Mutating a nanobody against FK506-binding protein 1

The target is FK506-binding protein 1 from Aspergillus oryzae: MGVERKIITRGSGPSPASGDKVSIHYTGWIYDPKKANKGFQGKQFDSSRSPGRGPLVVNIGQGKVIKGWDEGVMQMSLGEKSTLTITPDYGYGDKAAGKIPANSTLIFEVELLKIN

The starting nanobody, numbered sequentially rather than by an antibody scheme: QVQLQESGGGLVQAGGSLRLSCTTSGFDLDDYAMSWFRQAPGEEREFVGAITWSDGSTYYADSVKGRFTISRDNAKNTFYLQMNSLKTEDTAVYYCAALPLLFVNRRSPENYQYWGQGTQVTVSS

Predicted structure:
Amino acid sequence: MGVERKIITRGSGPSPASGDKVSIHYTGWIYDPKKANKGFQGKQFDSSRSPGRGPLVVNIGQGKVIKGWDEGVMQMSLGEKSTLTITPDYGYGDKAAGKIPANSTLIFEVELLKIN
Amino acid sequence: QVQLQESGGGLVQAGGSLRLSCTTSGFDLDDYAMSWFRQAPGEEREFVGAITWSDGSTYYADSVKGRFTISRDNAKNTFYLQMNSLKTEDTAVYYCAALPLLFVNRRSPENYQYWGQGTQVTVSS
């Protein structure tokens, strides 16, 4: 419960500590239990890889982003690409957010590009 | 490329009204909170208010609540700050900014990566 990490590509560097500035590419989907053959990836709601965008930059572990990211990204190593599956209580909870319905489980594919 | 551009600033008498516009390009706005900040000389940037683009919900700093209104025009990729009952302390450079909804704190200017260049609002007594 909370955030589950599944490594796609191993990193070879350190993991970020709370307060570190991280640069991340991500794509997010709504979890769809009917899409097991696609890693449960339902409707895509956001991607930093969209045209005109660049990596998201944030000081991690500081409550600036959803809890699943704060906890999940700090487990990753530099260069790692992983799936984070985030339950609603570690995501947006019982409130809708943009394209995301209330009480949604989220799937992010996350690549940790840079620490500081 | 992503862009934000403020317009509509100027000189207005206290008690008057002014509407600022922020035109955007290159964004999928449904993924963002869109915000107004202001900065008076010698001060830090101060949060004014925000709109979540997808559902139109808004909220405001206490200092402007009831006087300022944020709205959007989806067809033009533009959002507005309607400022009524202006006071001399509202004098500032006003900035629009965009924040991915992944961020939970919309009041902190250090979280924003996408900014306009600002438009001056001067309220005379």
């Amino acid at each position: 419960m909370g955030v589950e990490r599944k490594i796609i590509t191993r990193g070879s560097g350190p993991s970020p500590a709370s307060g570190d500035k991280v640069s991340i590419h991500y794509t997010g989907w709504i979890y769809d239990p009917k899409k097991a053959n696609k890693g449960f990836q339902g409707k895509q709601f956001d991607s930093s890889r969209s045209p005109g965008r660049g990596p998201l930059v944030v000081n991690i572990g500081q409550g600036k982003v959803i809890k699943g990211w704060d906890e999940g990204v700090m487990q990753m190593s530099l260069g790692e690409k992983s799936t984070l599956t985030i339950t609603p209580d570690y995501g947006y909870g019982d409130k809708a957010a943009g394209k995301i319905p209330a009480n949604s489980t989220l799937i992010f594919e996350v690549e940790l590009l840079k620490i500081n | 490329q992503v862009q934000l551009q403020e317009s509509g600033g100027g000189l207005v008498q206290a008690g008057g009204s002014l509407r600022l516009s922020c035109t955007t390009s290159g964004f999928d706005l449904d993924d963002y909170a869109m915000s107004w900040f202001r900065q008076a000389p010698g001060e830090e940037r101060e949060f004014v208010g925000a709109i979540t683009w997808s559902d139109g919900s808004t909220y405001y700093a206490d200092s402007v609540k009831g006087r300022f209104t944020i709205s959007r025009d989806n067809a033009k990729n533009t959002f507005y700050l309607q400022m009524n009952s202006l006071k001399t302390e509202d004098t500032a450079v006003y900035y629009c900014a965009a924040l991915p909804l992944l961020f939970v704190n919309r009041r902190s200017p250090e979280n924003y990566q996408y900014w306009g260049q600002g438009t001056q609002v001067t309220v005379s007594s």

All structures and binding effects here are computed, not measured, and may be mistaken.

The first trial makes three mutations in the nanobody: D31I, T52I and S108P. D31, in CDR1, forms a salt bridge with target K99 but also lies against the like-charged target D46. T52 and S108 have no lasting contact with the target. The mutant comes out ahead in the prediction and becomes the reference, the best design so far, on which further mutations are made. I31 touches both target residues without a charge, I52 and P108 make no lasting contact, and binder Y114 gains a hydrogen bond to target R53. No single mutation can be given the credit.

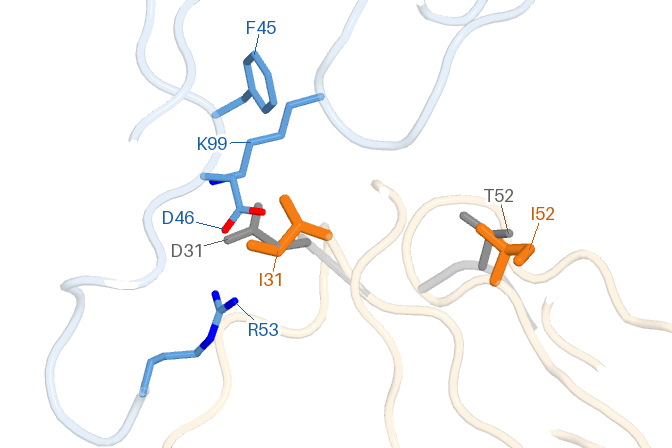
D31I and T52I, with old side chains in gray, new ones in orange, and target F45, D46, R53 and K99 in blue. Dashes in these pictures mark polar contacts in a single prediction; some don't hold up in repeat predictions, and the text doesn't count them.

The second trial is Q113E, in CDR3. The glutamine hydrogen-bonds to the backbone of target P55 and V57 and rests against L56 and V57. The modelled interaction gets weaker, so Q113 stays. Glutamate only grazes target G54 and P55, probably because it lacks the amide NH2 that can donate hydrogen bonds to backbone carbonyls.

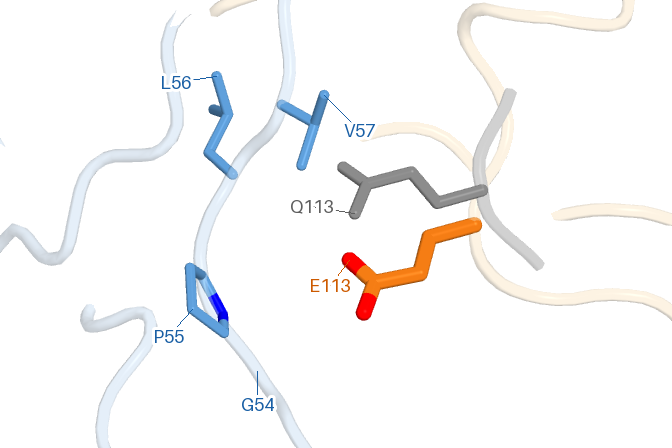
Q113E beside target G54, P55, L56 and V57.

The third trial, F103K, replaces a CDR3 ring that lies on target L56, V58, K64 and V65. By the model, this design is less likely to bind, and it is dropped. Lysine adds a hydrogen bond to the backbone of target V57 but loses K64 and V65. This largely nonpolar patch seems to prefer a broad ring to a thin, charged chain.

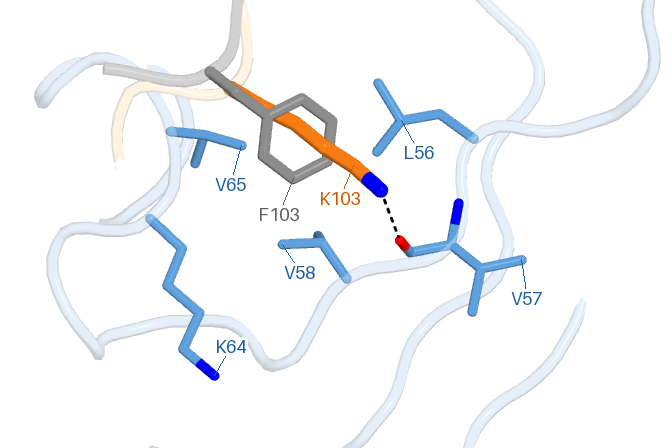
F103K with target L56, V57, V58, K64 and V65.

In the fourth trial, M34L changes a CDR1 residue that has no persistent target contact. The result is expected to be a slightly stronger binder and becomes the reference. Leucine does not engage the target either, so the contacts leave the gain unexplained.

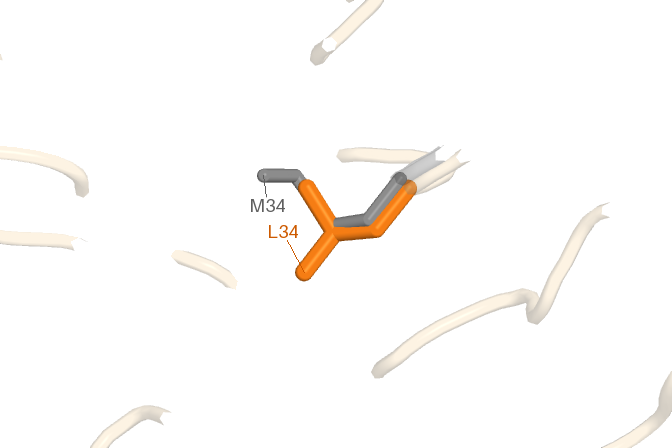
M34L, with no target residue near enough to draw.

The fifth trial combines I31D, L102I and F103Y. I31 touches target F45, D46 and K99, and F103 covers its nonpolar patch. L102, in CDR3, nestles among target V65, I66, W69 and F108, with hydrogen bonds from its backbone to I66 and Y92. The combination falls far behind in the prediction and is discarded. D31 again meets both target charges, I102 keeps leucine's partners, and Y103 adds a hydrogen bond to the backbone of target V57. Binder V104 loses contact with target I66, but these modest shifts do not reveal which mutation is costly.

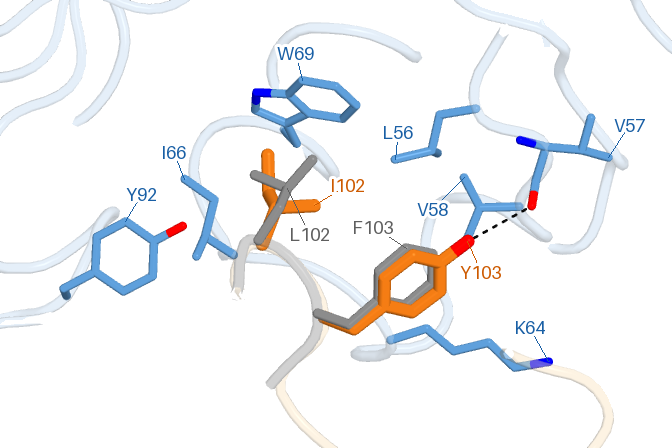
L102I and F103Y among target L56, V57, V58, K64, I66, W69 and Y92.

The sixth trial makes N111D, at a CDR3 asparagine that only brushes target K64. The modelled interaction gets stronger, and the mutation joins the reference. Aspartate settles against that lysine in a salt bridge, the likely source of the gain. Binder R107 also comes close to target K64, and the new negative charge may ease their repulsion.

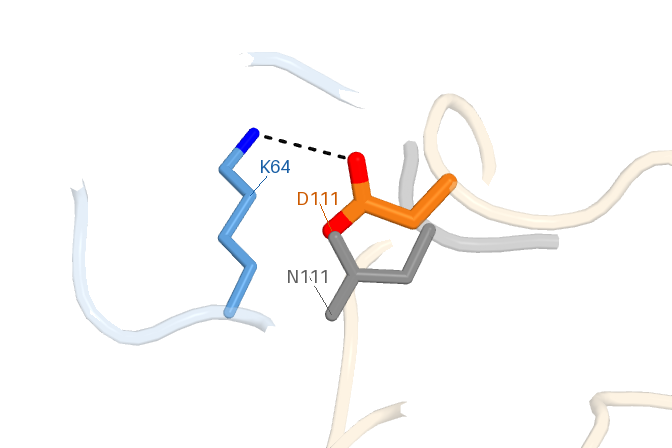
N111D next to target K64.

The seventh trial is Y32W, in CDR1, where tyrosine hydrogen-bonds to target R53. The mutant edges slightly ahead in the prediction and takes over as the reference. Tryptophan trades the hydrogen bond for packing against the arginine, whose flat charged group may suit a larger ring. Binder D30 also gains contacts with target G98 and the K99 backbone.

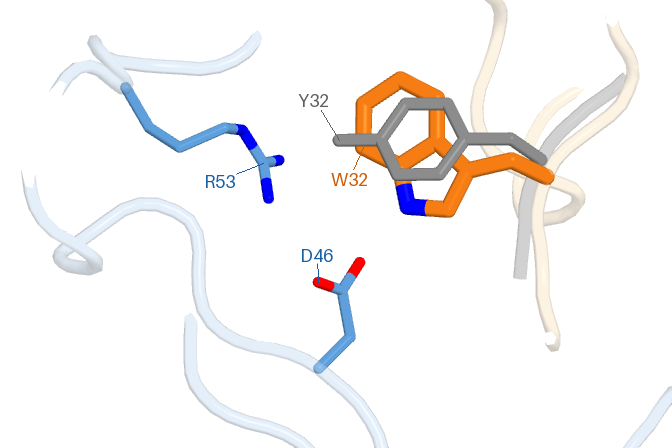
Y32W with target D46 and R53.

The eighth trial brings together I31D, D111N and Q113L. In the reference, I31 touches target F45 and D46, D111 pairs with target K64, and Q113 bonds to the target backbone. The model finds this design far less likely to bind, and the reference stands. D31 regains its salt bridge to target K99, but N111 loses the one to K64, and L113 merely skims target R53. The lost polar contacts are plausible causes, though this trial cannot separate them.

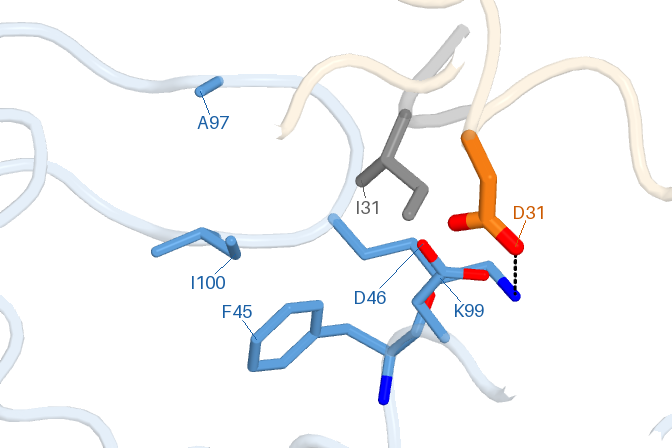
I31D with target F45, D46, A97, K99 and I100.

The ninth trial takes F103Y alone, at the ring covering target L56, V58, K64 and V65. A weaker binder is expected, so phenylalanine is retained. Tyrosine keeps all these partners and hydrogen-bonds to the backbone of target V57, so the contacts do not explain the loss. Perhaps stripping water from the hydroxyl costs more than the bond returns.

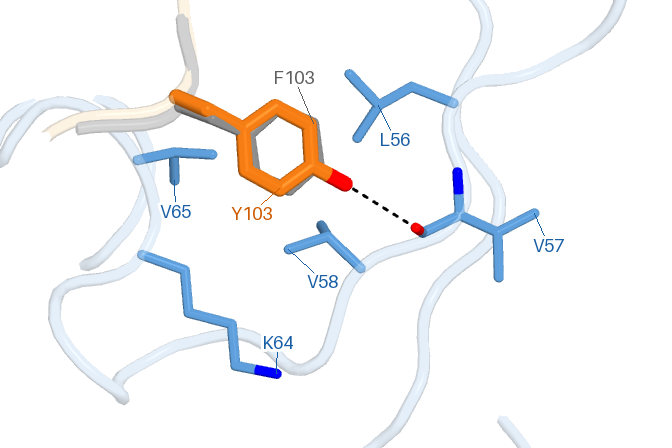
F103Y against target L56, V57, V58, K64 and V65.

The tenth trial isolates I31D, replacing the isoleucine that rests on target F45 and D46. The prediction is about level, and the reference keeps I31. Aspartate forms a salt bridge with target K99 while sitting near D46, so attraction and repulsion may roughly cancel. This suggests that position 31 alone explains neither the first trial's gain nor the large losses in the fifth and eighth.

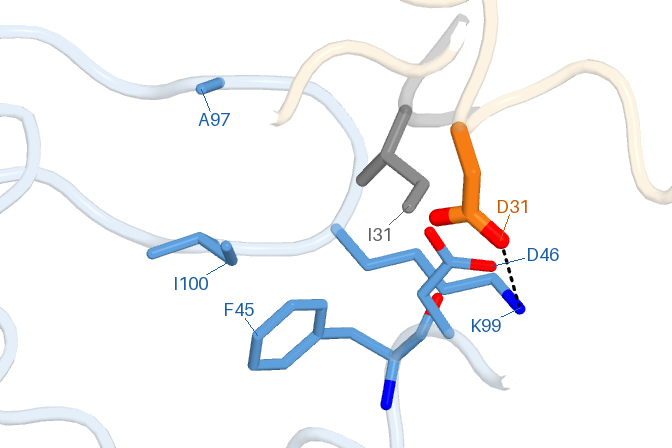
I31D near target F45, D46, A97, K99 and I100.

The eleventh trial is V104Q. This CDR3 valine contacts target K64, V65 and I66 and shares a backbone hydrogen bond with K64. The modelled interaction is essentially unchanged, and valine stays. Glutamine preserves the backbone bond and still lies against target V65 and I66, which appears to be enough.

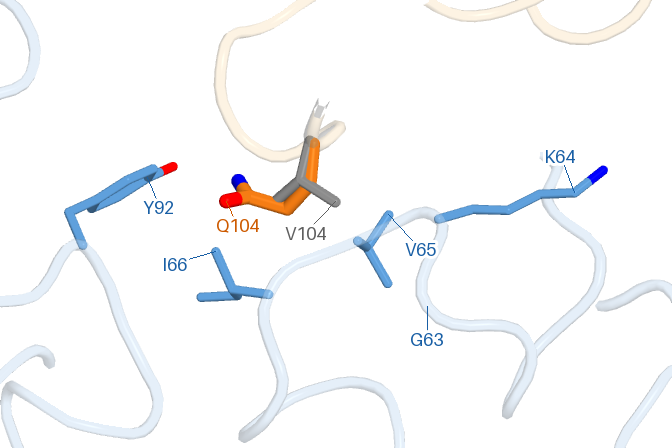
V104Q with target G63, K64, V65, I66 and Y92.

In the twelfth trial, D111N alone replaces the aspartate paired with target K64. The design probably comes out behind in the prediction and is not kept. Asparagine hardly reaches the lysine, which is consistent with the salt bridge being useful.

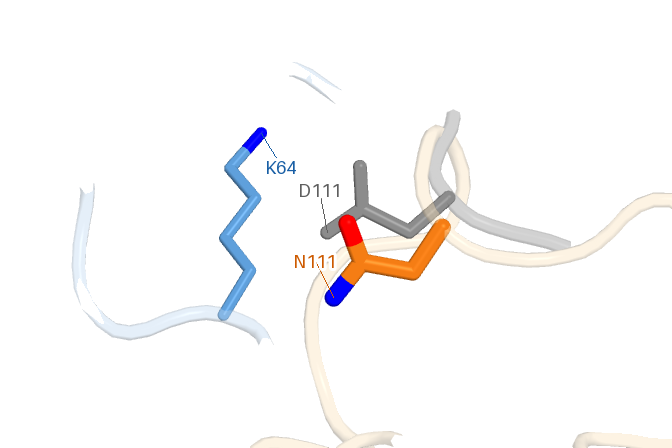
D111N beside target K64.

The thirteenth trial, V104D, returns to the valine lying along target K64, V65 and I66. The modelled interaction becomes far weaker, and the mutation is rejected. Aspartate holds the backbone bond but none of the packing, and binder L101 loses its hydrogen bond to target Y92. Since glutamine is tolerated, the likely trouble is a short, charged group beside nonpolar residues, rather than polarity itself.

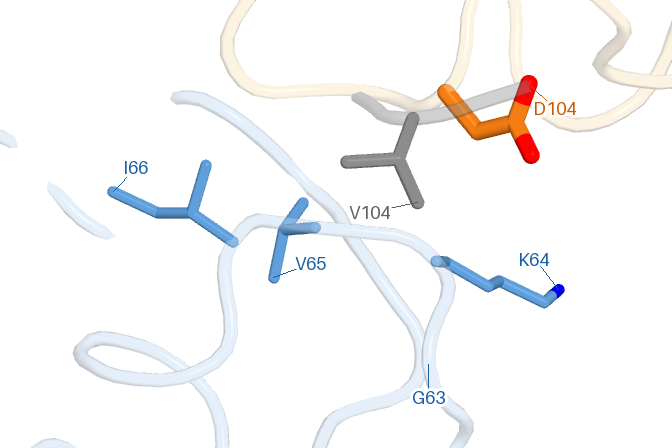
V104D with target G63, K64, V65 and I66.

The fourteenth trial makes Q113V, at the glutamine bonded to the backbone of target P55 and V57. This is expected to be a far weaker binder, so the reference is unchanged. Valine makes only glancing contact with target L56. Like glutamate and leucine, it has no side-chain hydrogen bond donor, which probably accounts for the loss.

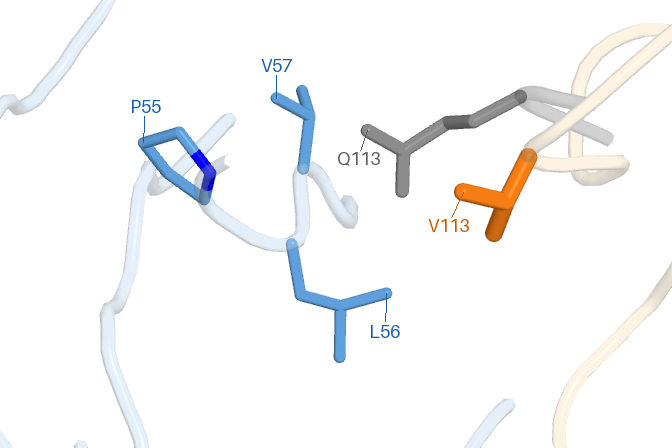
Q113V beside target P55, L56 and V57.

The fifteenth trial is F103I, again at the ring on target L56, V58, K64 and V65. By the model, the mutant is slightly less likely to bind, and it is set aside. Isoleucine reaches only target L56 and V58. Its nonpolar character seems to suit the patch, but it covers less of it.

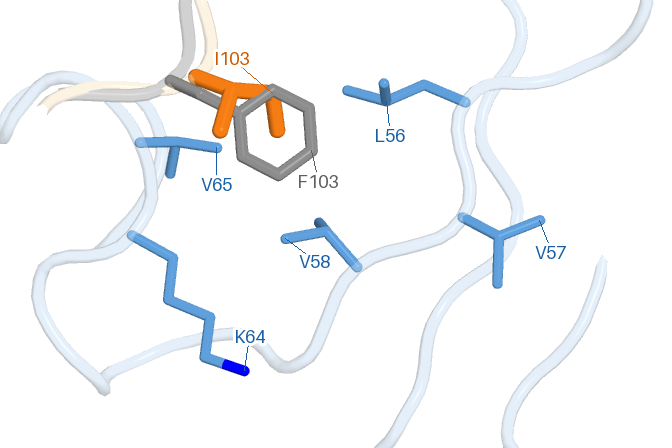
F103I with target L56, V57, V58, K64 and V65.

The best design is therefore the reference from the seventh trial, carrying D31I, Y32W, M34L, T52I, S108P and N111D. It comes out far ahead of the start in the prediction, and its interface is modelled with confidence.

Its sequence is: QVQLQESGGGLVQAGGSLRLSCTTSGFDLDIWALSWFRQAPGEEREFVGAIIWSDGSTYYADSVKGRFTISRDNAKNTFYLQMNSLKTEDTAVYYCAALPLLFVNRRPPEDYQYWGQGTQVTVSS

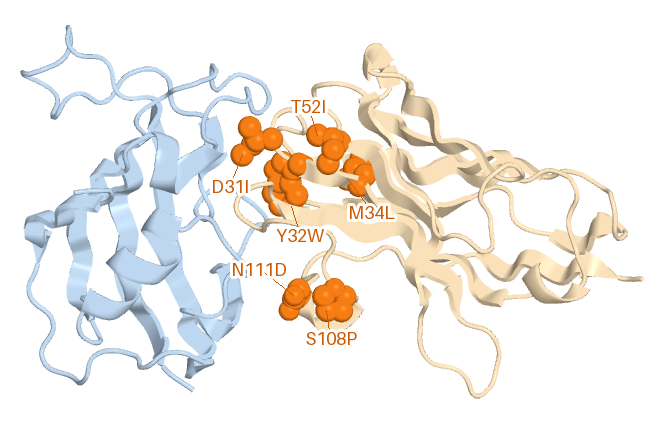
The final complex, with the target in pale blue, the binder in pale orange, and side chains that differ from the start as orange spheres.

Against this target, the predictions favor an interface carried by CDR3. Binder L102 sits among target Y26, I66, W69 and F108, although it is never mutated alone, and the backbones of binder residues 101, 102 and 104 supply hydrogen bonds. Position 103 does best with phenylalanine, and 104 needs a side chain that packs against target V65 and I66, as valine and glutamine do. Around this core, the model prefers glutamine at 113 to bond with the target backbone and aspartate at 111 to pair with target K64. In CDR1, W32 and L34 help slightly, while position 31 accepts isoleucine or aspartate. The mutations to avoid are lysine or tyrosine at 103, aspartate at 104, and those that remove the hydrogen bond donor at 113.